# Side-chain chemistry at a minibinder interface

The target is 6-carboxy-5,6,7,8-tetrahydropterin synthase from the Terrabacteria group.

Target sequence: MYELSVKDHFDAAHFLRGYPGECAKLHGHTWDVEVTVEGETLDGIDILYDFKLLKADLSAVLEPLDHAFLNDVPPFDVLSPTAENMARVVYEALEARVDKVVRVKEVTVWESPIARITYRR

Starting binder sequence: GAVMEAGRLAMEIARVIFKPLRAGEPHTKEQIERLKRLIAEFESAANKIKNPKIREIQEELLEFFKFALEAIEEFIDEPEDAREEIMDRLR

All structures and binding effects described here are computed, not measured.

## Helix 4 and the target strand at Gly28

We begin with L90H, which, according to the prediction, makes the binder far worse at holding the target. In the starting design, Leu90 on helix 4 rests against the target's Leu26 and Gly28. With histidine there, the binder cannot be placed reliably, so we have no new contacts to inspect. Glycine has no side chain, which lets a partner come close to the backbone, and a rigid ring may fit poorly in such a spot. The starting design remains the parent, meaning the best design so far, on which the next step builds.

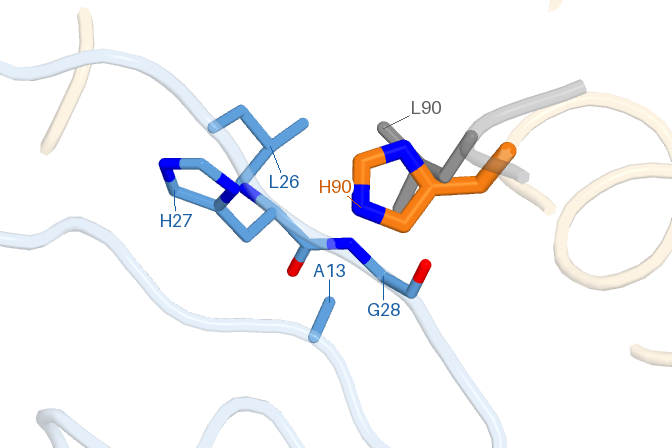
L90H is shown with the old side chain in gray, the new one in orange, and target residues Ala13, Leu26, His27 and Gly28 in blue. Each close-up shows one of several predicted models, with close polar atoms joined by dashes; the text follows the consensus of the predictions, so the two can differ.

## Helix 1 near the target's Ala68

When R22L is introduced into the parent, predicted binding declines sharply. Arg22, on binder helix 1, lies against the target's Ala68, whereas the leucine variant yields no trustworthy model of the complex. Leucine is shorter than arginine and uncharged, so reach, charge or both may matter here. We keep the parent.

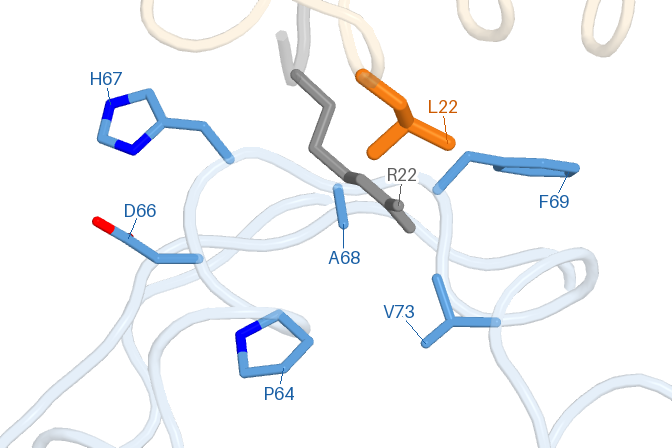
R22L is shown near target residues Pro64, Asp66, His67, Ala68 and Phe69.

Next comes the binder carrying R22K, which is predicted to outperform the parent in binding the target. Lys22 keeps the contact with the target's Ala68 and also lies against Pro64 and Asp66. It forms a salt bridge with the target's Glu63 and hydrogen bonds to the backbone of Glu63 and Asp66. Both side chains are positive, so the likely difference is shape: lysine's compact amino group may fit among these oxygens better than arginine's broad, flat tip. R22K is carried forward.

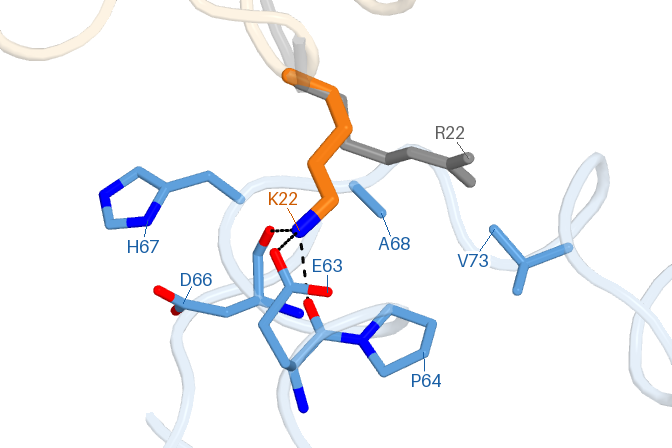
R22K is shown with target residues Glu63, Pro64, Asp66 and Ala68.

## Contacts along the target's loops

With K29D and I57E together, the modelled complex stays about as stable as before. Binder position 29, on helix 2, makes no lasting contact with the target as either residue. Ile57, on helix 3, sits against the target's Cys23 and Lys25, while Glu57 only grazes Cys23. Elsewhere, binder Leu61 gains contact with target Leu26, and binder Lys22 loses its packing against target Asp66. Either the isoleucine's contacts matter little or the changes offset one another. Neither mutation is kept.

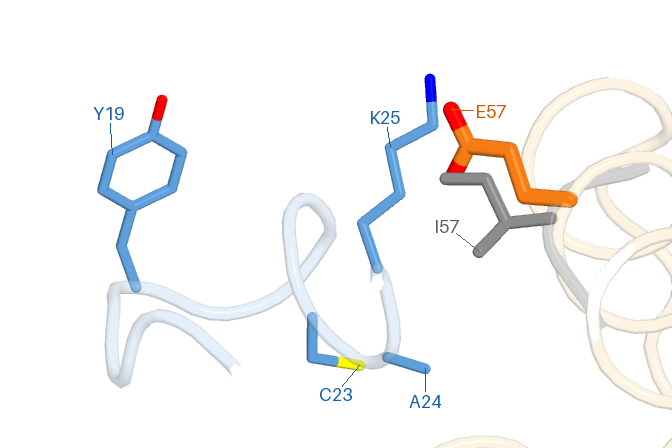
I57E is shown beside target residues Tyr19, Cys23, Ala24 and Lys25.

By the prediction, the pair F18H and R83A leaves the binder worse at holding the target. Phe18, on helix 1, spans the target's Ala13 and Phe69, but His18 retains only Phe69. Arg83, on helix 4, leans on the target's His67, which Ala83 scarcely reaches. New contacts appear, from binder Ala10 to target Phe15 and from binder Glu84 and Met87 to target His67, but they do not compensate. Both mutated sites lose packing, so we cannot assign the decline to one. The parent stands.

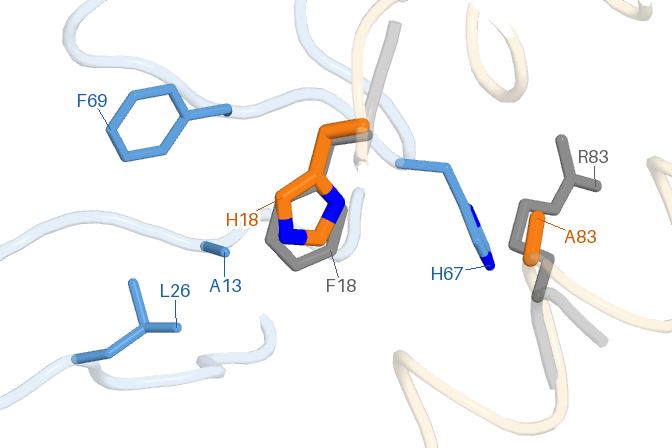
F18H and R83A are shown with target residues Ala13, Leu26, His67 and Phe69.

When M4R and K22F enter the parent, computed binding declines. On helix 1, Met4 has no stable partner, and Arg4 merely brushes the target's Gly21. Phe22 settles against the target's Ala13, His67, Ala68 and Phe69, but gives up the lysine's salt bridge and hydrogen bonds. Packing also shifts around binder Ala14, Ile54 and Met87. Losing the polar bonds is the likeliest cause, though this step does not isolate it. Both mutations are dropped.

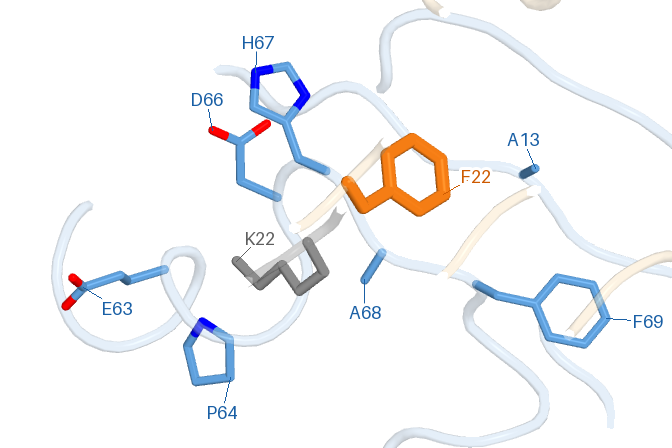
K22F is shown among target residues Ala13, Glu63, His67, Ala68 and Phe69.

## The binding faces of helices 4 and 1

Now consider the binder carrying R83S and L90Y, which is expected to bind far less well than the parent. Arg83 normally meets the target's His67, and Leu90 meets its Leu26 and Gly28. The double mutant has no dependable bound arrangement. A poor fit for the tyrosine ring would agree with L90H, but shortening binder residue 83 may also contribute. We keep neither.

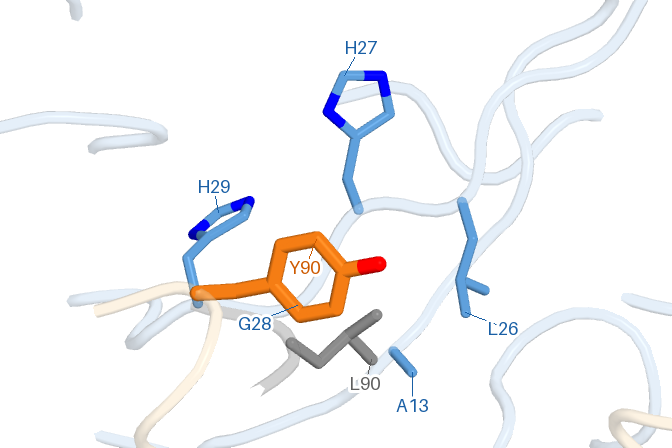
L90Y is shown against target residues Leu26, His27, Gly28 and His29.

Owing to K19R, the modelled complex strengthens. Lys19, on helix 1, already forms a salt bridge with the target's Asp72, and Arg19 does the same. Meanwhile, binder Lys22 loses its packing against target Asp66. Arginine can offer a carboxylate a pair of hydrogen bonds, which might help, but the contacts themselves do not explain the gain. K19R joins R22K in the parent.

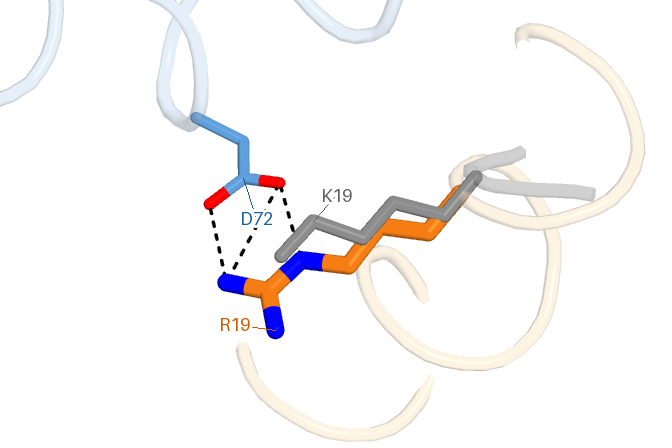
K19R is shown with the target's Asp72.

According to the prediction, A6T with L90F loosens the binder's hold on the target. Binder position 6, on helix 1, has no persistent target contact before or after. Phe90 keeps the leucine's contacts with the target's Leu26 and Gly28 and adds Ala13 and His27. Notice that touching more residues need not mean fitting better. Crowding by a ring at position 90 would agree with the earlier steps, although an effect of A6T cannot be excluded. The parent is unchanged.

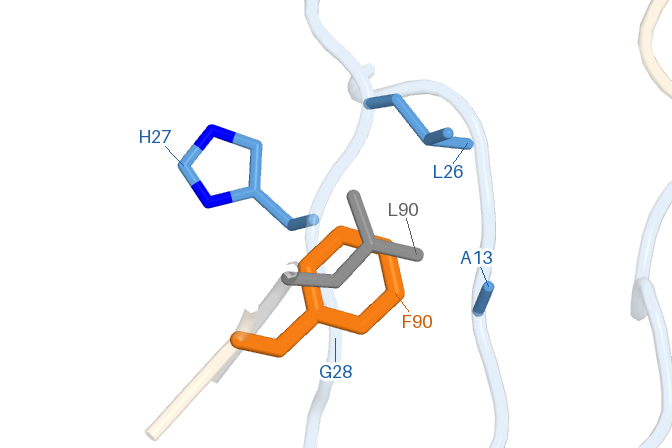
L90F is shown with target residues Ala13, Leu26, His27 and Gly28.

## Around the target's Phe15 and Phe69

When A14H is introduced, predicted binding falls steeply. Ala14, on helix 1, sits against the target's Phe69, and the histidine variant gives no reliable complex. Where a single methyl group already reaches the target, there is probably little room for a larger, polar ring. Alanine stays.

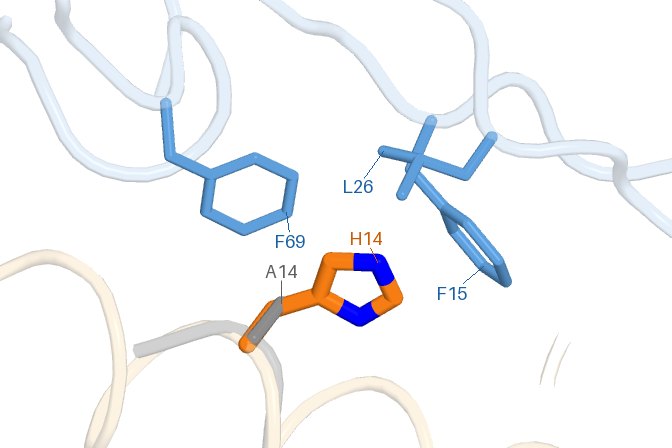
A14H is shown near target residues Phe15, Leu26 and Phe69.

The binder carrying R15M roughly matches the parent in computed binding. Arg15, on helix 1, lies along the target's Phe69 and Asp72 and forms a salt bridge with the latter. Met15 preserves the packing without the bridge. This suggests that the long side chain matters more than its charge, perhaps because binder Arg19 also pairs with Asp72. R15M is not adopted.

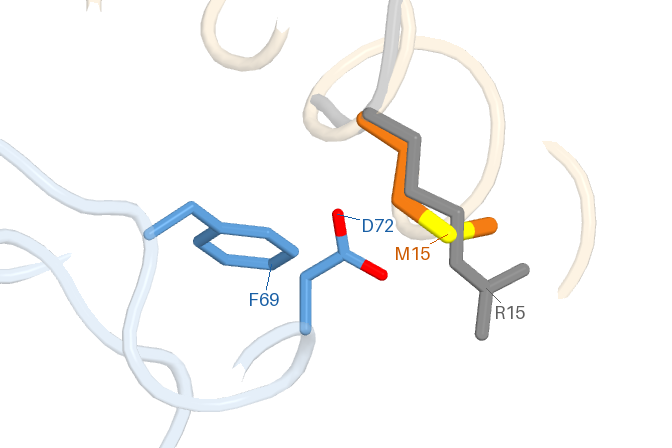
R15M is shown alongside target residues Phe69 and Asp72.

With L61N, the predicted complex grows stronger. Leu61, on helix 3, makes a nonpolar contact with the target's Phe15. Asn61 instead hydrogen bonds to the target backbone at Ala24 and Leu26, while binder Ala10 picks up contact with Phe15. An amide can both donate and accept hydrogen bonds, and well-placed backbone partners plausibly repay the cost of taking it out of water. L61N becomes part of the parent.

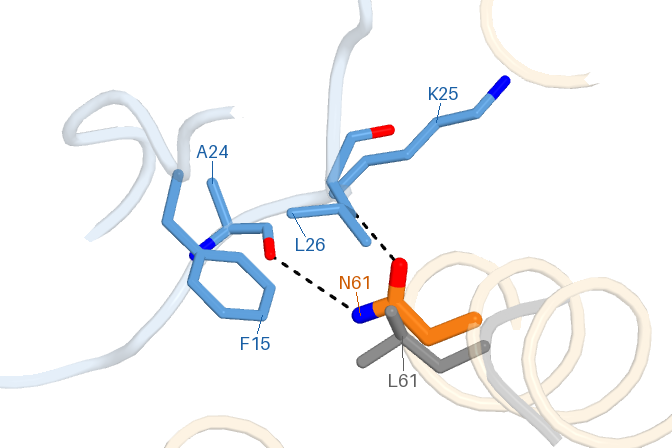
L61N is shown with target residues Phe15, Ala24, Lys25 and Leu26.

M11F is predicted to make the binder neither better nor worse at holding the target. On helix 1, Met11 and Phe11 both touch the target's Phe15, Phe69 and Asn71. A flexible chain and an aromatic ring seem to cover this patch about equally well. The parent retains methionine.

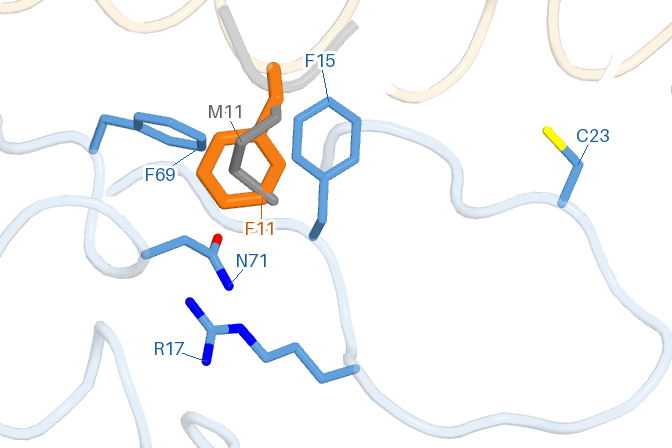
M11F is shown beside target residues Phe15, Phe69 and Asn71.

When M11Y and L90S are introduced together, computed binding holds steady. Tyr11 has the same target neighbors as methionine: Phe15, Phe69 and Asn71. Ser90 loses the leucine's packing against the target's Leu26 and Gly28, but its backbone hydrogen bonds to that of Gly28. Unless the mutations offset each other, binder position 90 appears to tolerate a small polar residue more readily than a ring. Neither mutation is carried forward.

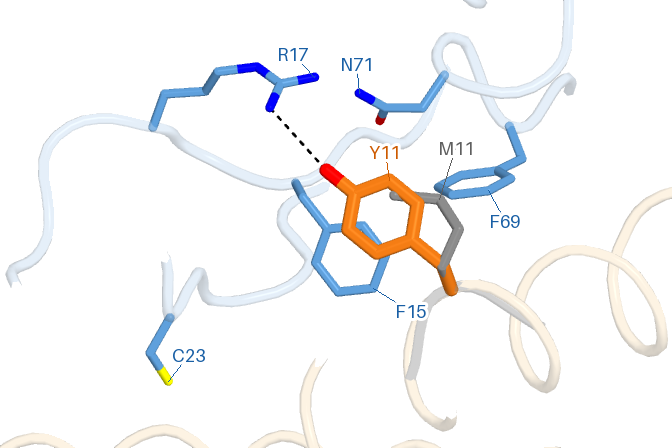
M11Y is shown with target residues Phe15, Phe69 and Asn71.

Next is the binder carrying N61W, which falls far short of the parent in predicted binding. Trp61 presses against the target's Phe15 and Leu26, but the asparagine's hydrogen bonds to the target backbone are gone. Binder Ala10 also loses contact with target Phe15, as does binder Arg15 with target Phe69. The large indole may both remove polar anchoring and wedge helix 1 away. Asn61 remains.

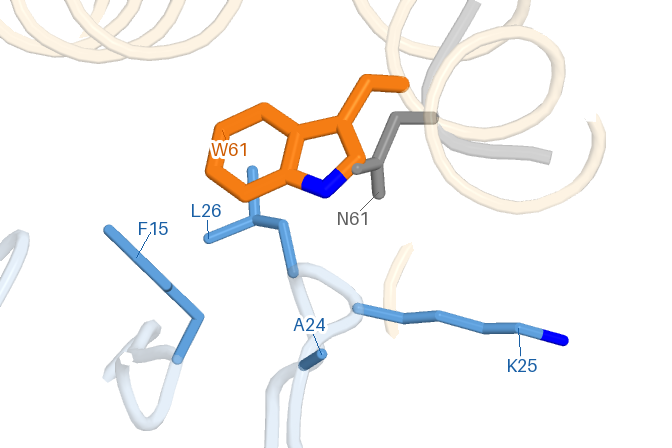
N61W is shown among target residues Phe15, Ala24, Lys25 and Leu26.

## The two ends of helix 1

After V3K, the modelled complex is about as stable as before. Neither Val3 nor Lys3, near the start of the binder, keeps up any contact with the target. An added charge with no regular partner would be expected to do little. We leave the parent as it is.

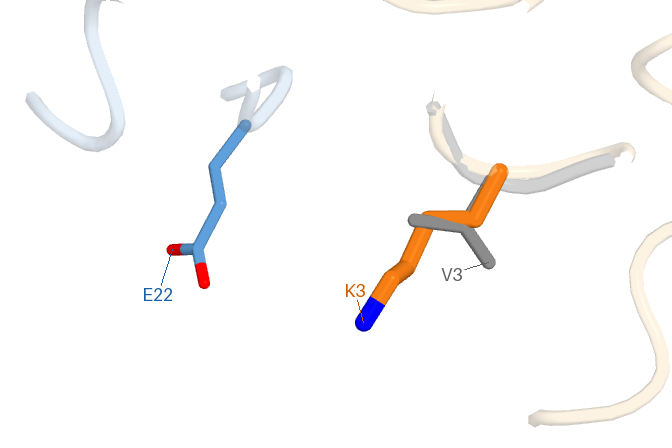
V3K is shown with the target's Glu22.

According to the prediction, K22D makes the binder much worse at holding the target. Asp22 still touches the target's Ala68 and finds a hydrogen bond to the backbone of its Phe69. However, the lysine's bonds to target Glu63 and Asp66 disappear, along with the Pro64 contact, and binder Arg15 loses its packing against target Phe69 and Asp72. A negative side chain is probably unwelcome in this acidic neighborhood, which fits the poor results with uncharged residues in place of positive ones. Lys22 is retained.

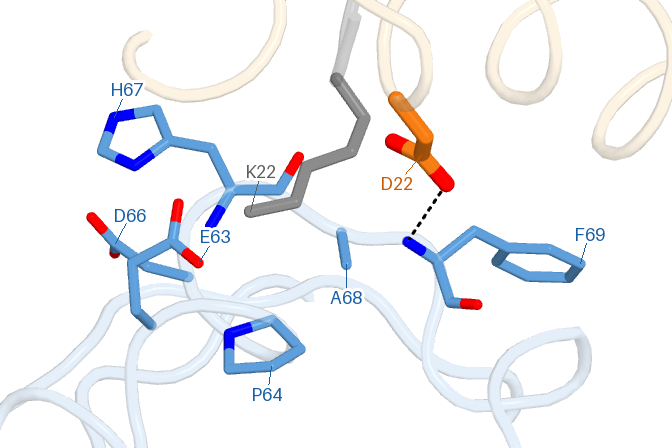
K22D is shown near target residues Glu63, Asp66, Ala68 and Phe69.

## Helices 3 and 4 at the target's Leu26 and His67

When F64I and R83F are introduced into the parent, predicted binding improves. On helix 3, Phe64 touches the target's Leu26, while Ile64 reaches Lys25 as well. On helix 4, Phe83 keeps the arginine's contact with the target's His67 and adds Asp11. Binder Glu80 gains a hydrogen bond to target His67, and binder Lys22 now rests against target Asp66 and His67. A closer fit at either site could explain the gain, so neither mutation gets sole credit. Both are kept.

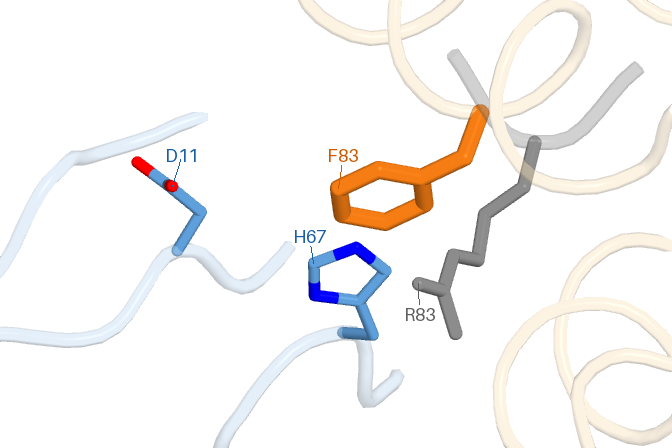
R83F is shown with target residues Asp11 and His67.

## The interface as a whole

The best design overall carries K19R, R22K, L61N, F64I and R83F. It is predicted to bind far better than the starting design, and its interface is modelled with confidence.

Final binder sequence: GAVMEAGRLAMEIARVIFRPLKAGEPHTKEQIERLKRLIAEFESAANKIKNPKIREIQEENLEIFKFALEAIEEFIDEPEDAFEEIMDRLR

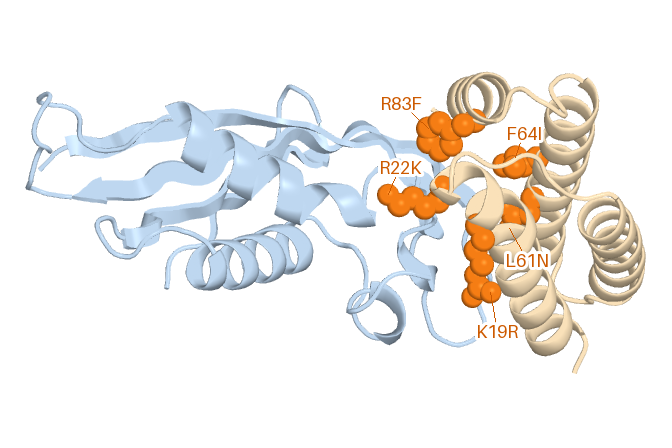
The whole final complex is shown with the target in pale blue, the binder in pale orange, and the side chains that differ from the start as orange spheres.

On helix 1, the predictions favor positive side chains facing the target's acidic residues: lysine at binder position 22 for Glu63 and the nearby backbone, and arginine at 19 for Asp72. Beside these, they favor nonpolar cover for the target's Phe15 and Phe69, with a small alanine at binder position 14, methionine or an aromatic residue at 11, and probably phenylalanine at 18. Position 15 accepts either arginine or methionine.

On helices 3 and 4, they favor asparagine at binder position 61 to bond with the target backbone, together with Ile64 and Phe83, which are supported only as a pair. Leucine suits position 90, next to the target's Gly28, and serine appears tolerable.

The predictions argue against uncharged or negative residues at binder position 22 and against bulky rings at 14, 61 and 90. They suggest that this target rewards side chains that fit the available space and satisfy its exposed backbone, and that extra packing does not make up for losing those bonds.